# Nanobody substitutions against the HSDR_N domain

The target is the type I restriction enzyme R protein N terminus (HSDR_N) from an uncultured bacterium.

Target sequence: MPSWVRQHFVHFLLAHKGYPQALMANEVQVQLNGTKKRCDTVLYRRDLTARMIVEYKAPEIEITQKVFDQITRYNMVLKVDYLIVSNGLQHYCCRIDYEHNSYTFLQDIPEYQNL

Starting nanobody (VHH), numbered sequentially rather than by an antibody scheme: EVQLVESGGGLVQPGRSLTLSCAASGFSIINYIAGWYRQAPGKQRELVAAINSDGTDYADSVKGRFTISRDNAKNSIYLQMNSLRPEDTALYYCALRGPSGLSPPPGSGTYWGQGTQVTVSS

All structures and binding effects here are computed, and would need experiments to confirm them.

## Design 1: I33M

Note on I33M: predicted binding goes down. In the starting sequence, I33 of CDR1 rests against target L23 and Y44. Methionine is also hydrophobic, but longer and more flexible, and the variant has no reliable binding geometry. The compact, branched isoleucine probably fits this patch better. The start remains the parent sequence.

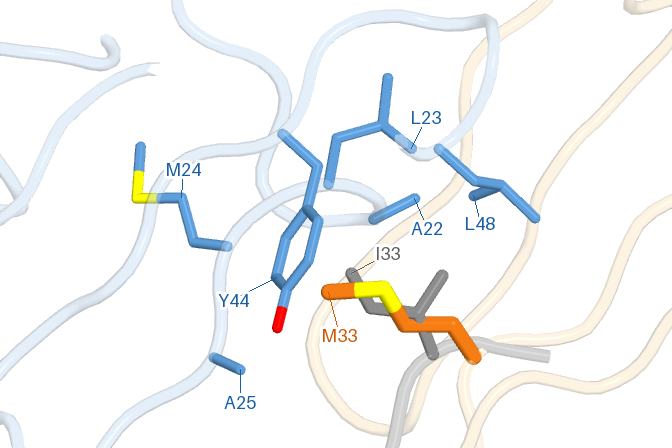
I33M beside target L23, Y44 and L48, with the old side chain in gray, the new one in orange and target residues in blue. Each close-up shows one of several predicted models, with close polar atoms joined by dashes; a bond that most other predictions lack is treated as absent in the text.

## Design 2: A50Y

Incorporating A50Y is predicted to reduce affinity. Binder A50, in CDR2, only grazes target A22 and L23. With tyrosine there, the nanobody cannot be placed on the target with confidence. A light contact need not mean spare room, and the ring may simply be too large. Alanine stays.

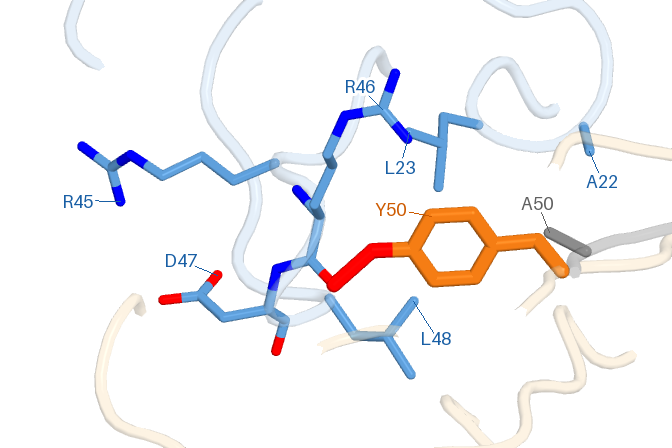
A50Y with target A22, L23 and R45 through L48.

## Design 3: G55S

With G55S, the binder is expected to hold the target more loosely. G55 in CDR2 brushes target Q21 and A22, and the serine variant yields no dependable complex. Glycine allows backbone angles that other residues disfavor, so serine may strain the loop or crowd its approach. The substitution is dropped.

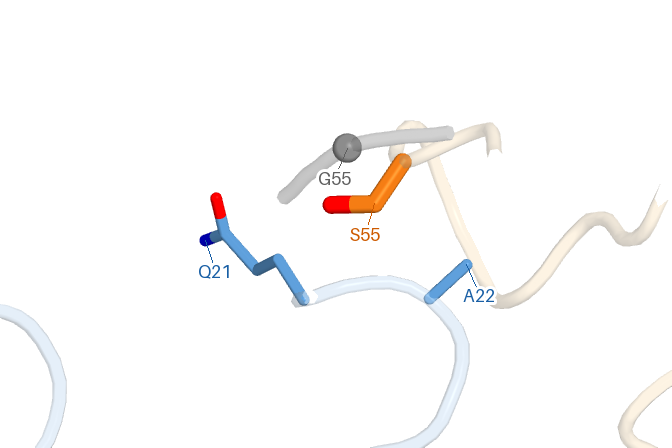
G55S next to target Q21 and A22.

## Design 4: D57Y

Note on D57Y: computed binding goes down. D57 in CDR2 lies against target P20 and forms a salt bridge with target R46. Tyrosine removes the negative charge, and the binding mode becomes uncertain. The starting interface may have too little support elsewhere to absorb that loss, and the parent sequence keeps D57.

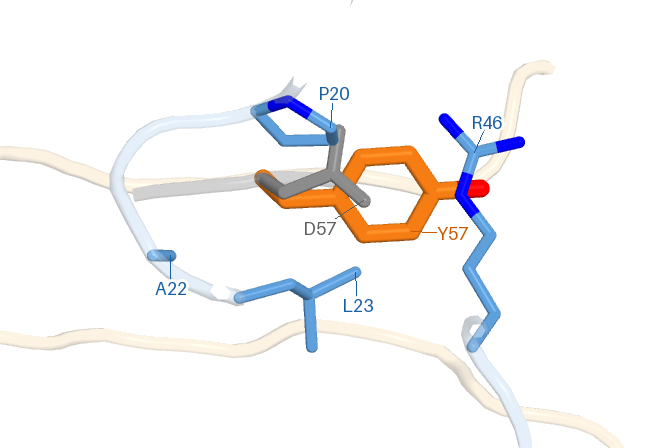
D57Y laid onto the parent's pose, near target P20 and R46.

## Design 5: D57F

Incorporating D57F lowers predicted affinity. Phenylalanine offers a ring that could meet target P20, but nothing to replace the aspartate's charge pairing with target R46. No trustworthy pose emerges. The resemblance to D57Y suggests that the tyrosine hydroxyl is not the difficulty, and this substitution is also set aside.

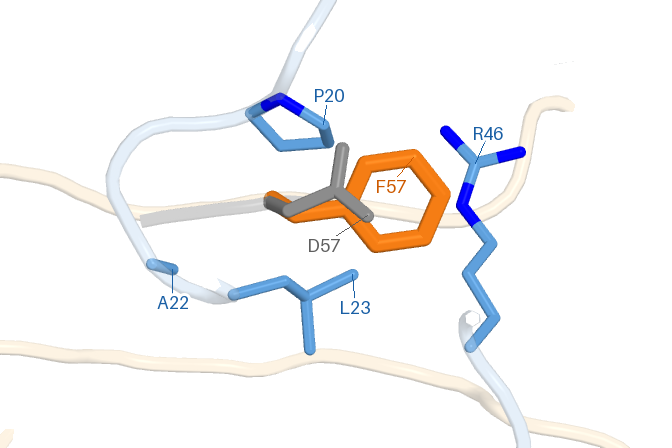
D57F superimposed on the parent's pose, with target P20, L23 and R46.

## Design 6: I33D

With I33D, the nanobody is modelled as binding more loosely. The substitution puts a carboxylate where isoleucine meets target L23 and Y44, and leaves the complex poorly defined. Burying a charge against nonpolar surface is usually costly. Together with I33M, this suggests that both shape and hydrophobicity matter here. I33 stays.

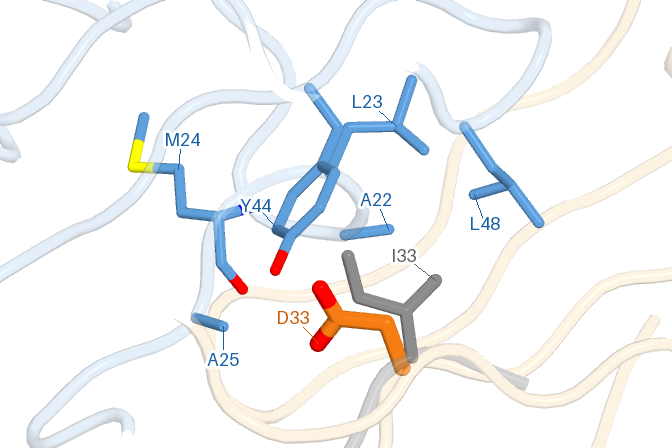
I33D laid onto the parent's pose, beside target L23, Y44 and L48.

## Design 7: A50M

Note on A50M: predicted binding drops. Alanine's light contact with target A22 and L23 gives way to an uncertain placement of the whole binder. Methionine can bend where tyrosine cannot, yet both fare worse, which points to limited space at this CDR2 position. The parent sequence is unchanged.

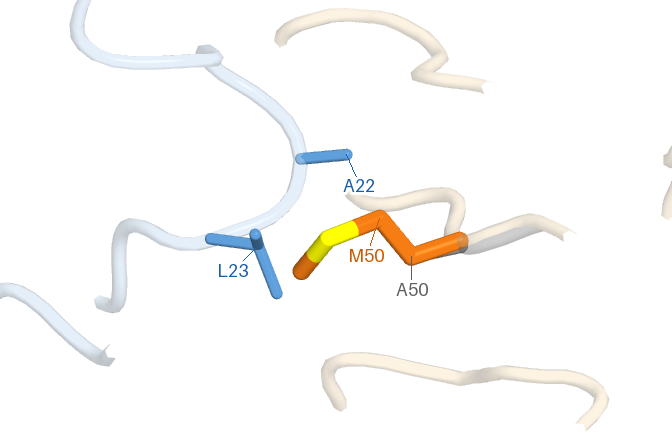
A50M overlaid on the parent's pose, next to target A22 and L23.

## Design 8: D57W

Incorporating D57W is expected to reduce affinity. Tryptophan brings a bulky ring system to the site beside target P20 and cannot form the salt bridge to target R46. As with the other aromatics in this background, no convincing pose results, so lost charge and added bulk cannot be told apart. Aspartate is retained.

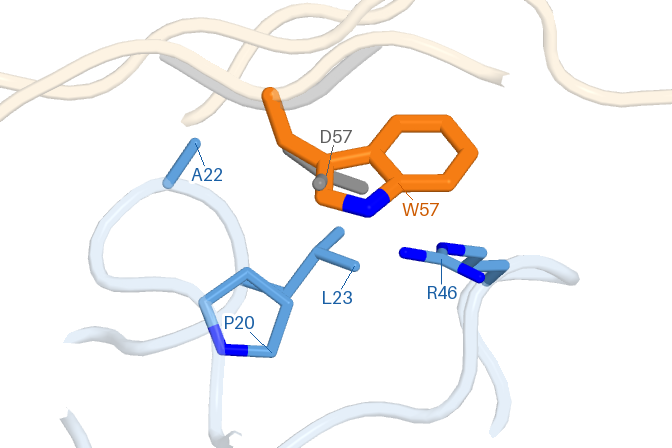
D57W laid onto the parent's pose, near target P20, A22 and R46.

## Design 9: T110I

With T110I, the binder is predicted to hold the target more tightly. T110 in CDR3 hardly reaches target L48, whereas isoleucine packs against it. Exchanging a hydroxyl for more hydrocarbon plausibly suits the leucine surface. Elsewhere, binder N52 gains a hydrogen bond to the backbone of target A22. T110I enters the parent sequence.

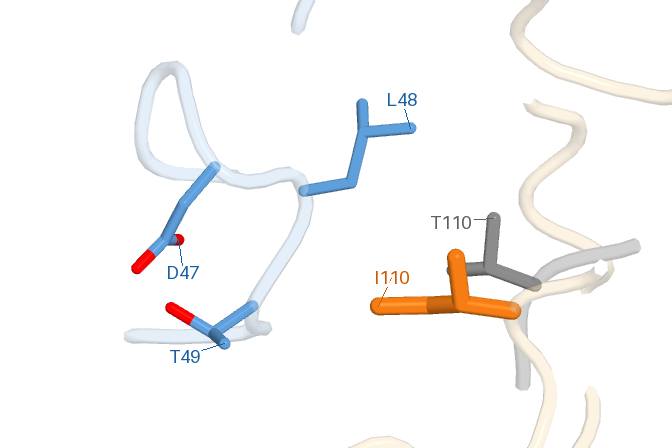
T110I beside target D47, L48 and T49.

## Design 10: N52G

Note on N52G: predicted binding stays about the same. N52 in CDR2 hydrogen-bonds to the backbone of target Q21, A22 and M24 and rests on A22. Glycine keeps only a faint contact with A22. The lost bonds cost surprisingly little, perhaps because they barely repay the removal of water from the polar groups. The parent sequence keeps N52.

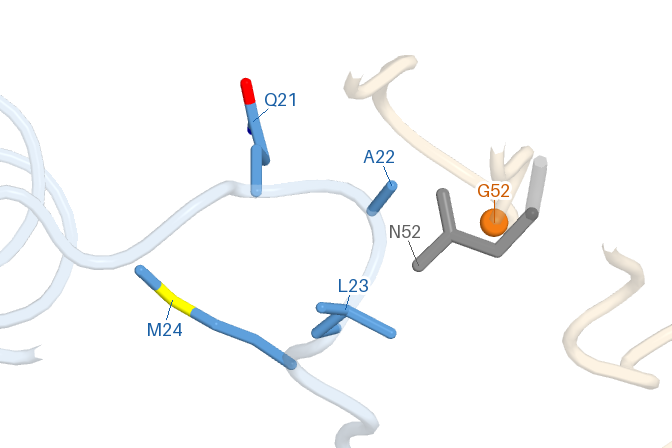
N52G alongside target Q21 through M24.

## Design 11: G98D

Incorporating G98D is predicted to boost affinity greatly. Neither glycine nor aspartate at this CDR3 position makes a persistent target contact, although neighboring P99 now packs against target A25. The contacts alone do not explain so large a gain. Aspartate may restrict a flexible loop to shapes that suit binding. The parent sequence becomes G98D/T110I.

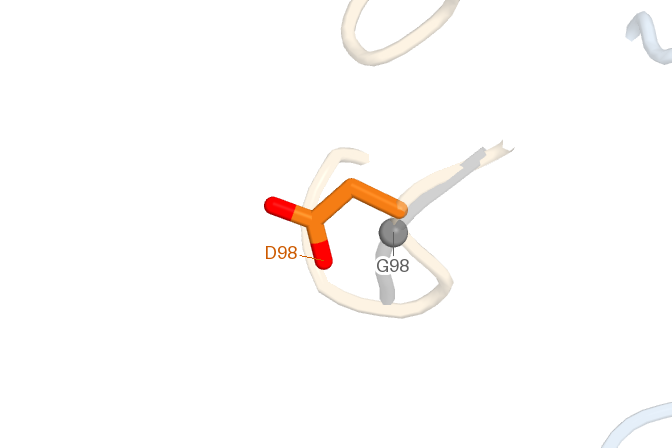
G98D, with no target residue near enough to be drawn.

## Design 12: D57Y

With D57Y on the G98D/T110I background, the nanobody is expected to bind about as tightly as the parent sequence. The salt bridge to target R46 disappears, and tyrosine instead lies against both target P20 and R46. The contrast with design 4 suggests that an interface better supported by CDR3 can accept ring packing in place of the charge pair. With no gain, D57 stays.

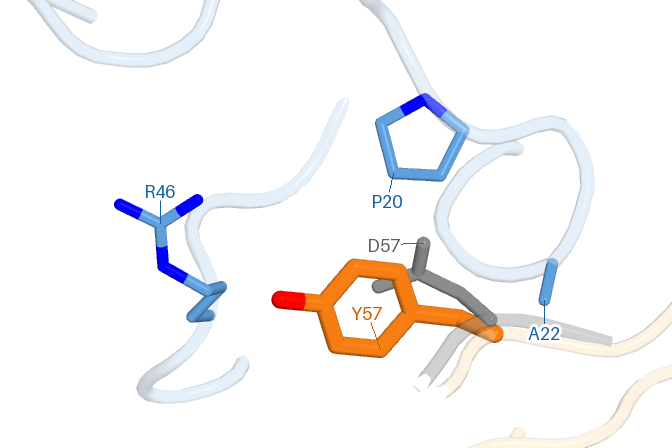
D57Y with target P20, A22 and R46.

## Design 13: G101I

Note on G101I: computed binding holds roughly steady. This CDR3 position has no lasting target contact as either residue. Elsewhere, binder L102 gains packing against target A50, while binder I33 loses its contact with target L23. These shifts may offset each other, and the substitution is not carried forward.

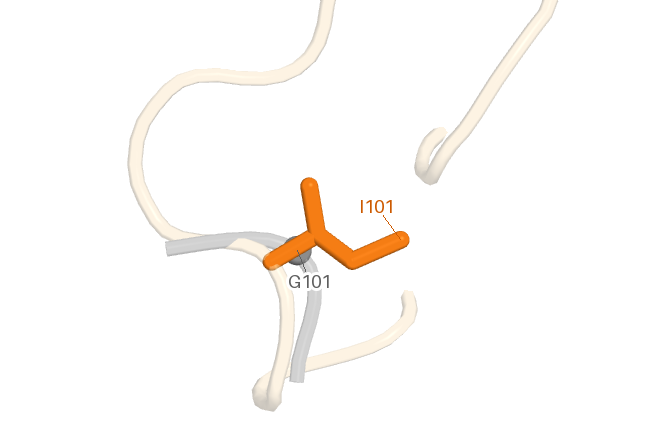
G101I, with no target residue within drawing distance.

## Design 14: N52I

Incorporating N52I sharply reduces predicted affinity. Isoleucine cannot make asparagine's hydrogen bonds to the backbone of target Q21, A22 and M24, and the variant has no reliable pose. Since glycine is tolerated in an earlier parent, lost bonds are unlikely to be the whole cause. A branched, nonpolar side chain probably crowds this polar backbone. N52 is retained.

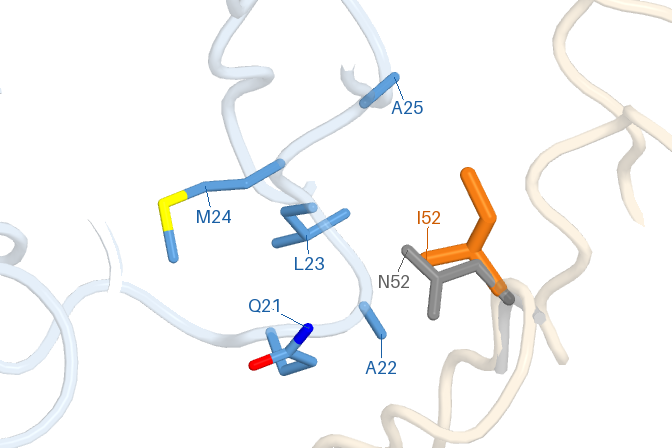
N52I alongside target Q21 through A25.

## Design 15: I110L

With I110L, the binder is modelled as binding much like the parent sequence. I110 contacts target L48 and T49 in this parent, while leucine keeps only L48. Binder S103 gains a hydrogen bond to the backbone of target Q31, and binder R97 loses its bond to the backbone of target L48. Either aliphatic residue seems to serve, and I110 stays.

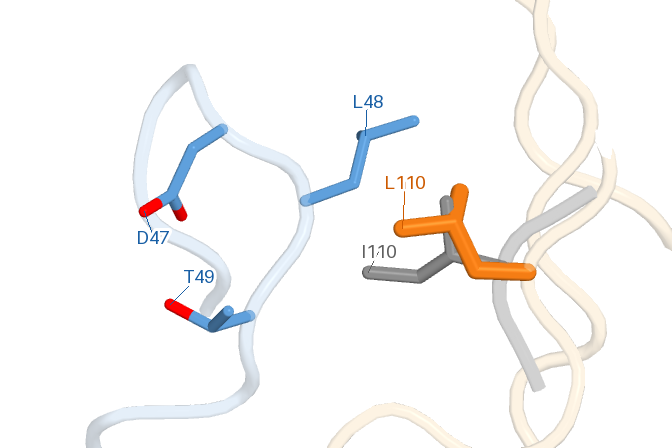
I110L beside target D47, L48 and T49.

## Design 16: P99T

Note on P99T: predicted binding goes up. P99 in CDR3 touches target A25, and threonine reaches both A25 and Y44. Binder S100 and L102 gain backbone-to-backbone hydrogen bonds with target Q29, and binder I33 gains contact with target L48. In exchange, L102 gives up packing against target V30 and V42.

Removing proline's ring constraint may let the loop align with the target backbone. The parent sequence becomes G98D/P99T/T110I.

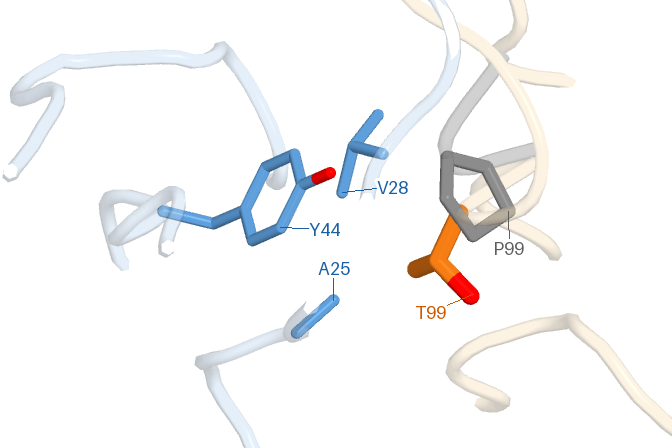
P99T with target A25, V28 and Y44.

## Design 17: G101I

Incorporating G101I into this parent leaves predicted affinity essentially unaltered. G101 now skims target V28, Q29 and Q31, and isoleucine settles against Q31. However, binder P104 loses its contact with target K79. Packing gained at one point in the loop appears to be paid for at another, so glycine stays.

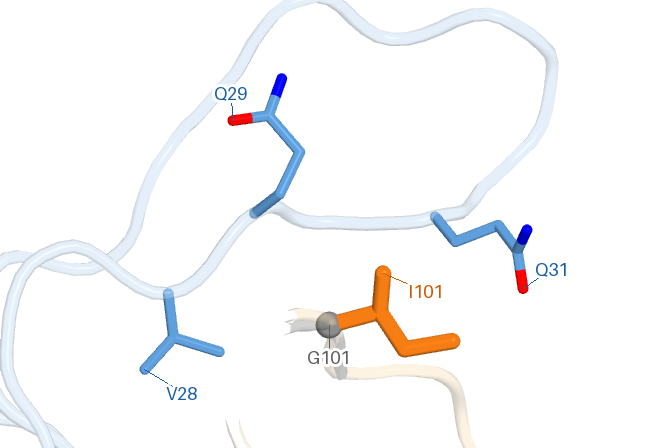
G101I near target V28, Q29 and Q31.

## Design 18: D98G

With the reversion D98G, the nanobody is predicted to bind more loosely. Aspartate and glycine both only graze target Y44, so direct contacts do not account for the difference. The result agrees with design 11 and again suggests an indirect effect, such as one on CDR3 shape. D98 is kept.

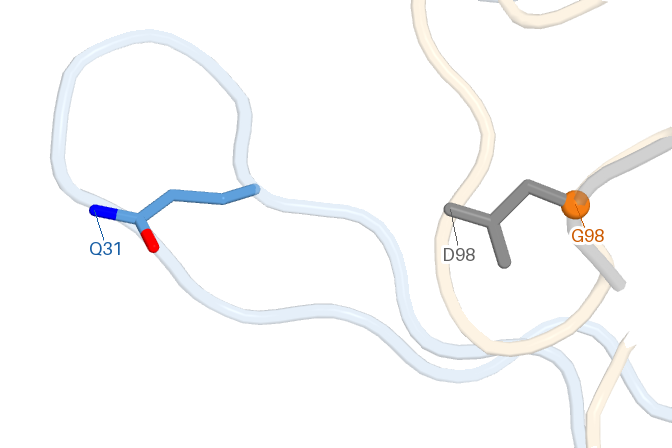
D98G shown with target Q31.

## Final sequence

The best design overall is G98D/P99T/T110I, from design 16. Its predicted binding is far better than that of the start, and its interface is modelled with confidence.

Final nanobody: EVQLVESGGGLVQPGRSLTLSCAASGFSIINYIAGWYRQAPGKQRELVAAINSDGTDYADSVKGRFTISRDNAKNSIYLQMNSLRPEDTALYYCALRDTSGLSPPPGSGIYWGQGTQVTVSS

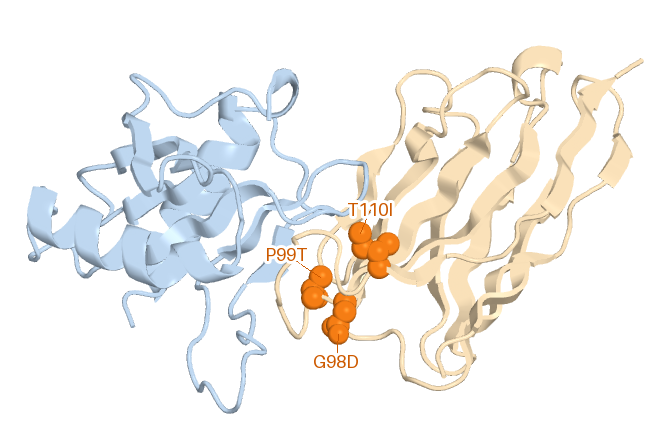
The whole final complex, with the target in pale blue, the binder in pale orange and the side chains of G98D/P99T/T110I as orange spheres.

## What the predictions favor against this target

The predictions favor compact hydrophobic side chains around target L23, Y44 and L48. Isoleucine suits binder position 33, and isoleucine or leucine suits position 110. Binder Y37 and R97 also pack in this area and hydrogen-bond to the target backbone at R46 and L48 respectively, though neither is varied here.

In CDR3, the favored combination is aspartate at 98, despite its minimal contact, and threonine at 99, against target A25 and Y44. The loop then pairs its backbone with target Q29, Q31 and A50 through binder S100, L102 and P106, while binder P104 rests on target L32, L78 and K79. Isoleucine at binder position 101 brings no predicted benefit.

CDR2 is best kept small or polar, with alanine at 50, asparagine or glycine at 52, glycine at 55, and aspartate at 57 opposite target R46. Aromatics at 57 lower predicted binding in the starting background, and tyrosine only breaks even in an improved one. Other binder choices to avoid are methionine or aspartate at 33, bulk at 50, serine at 55, glycine at 98 and, especially, isoleucine at 52.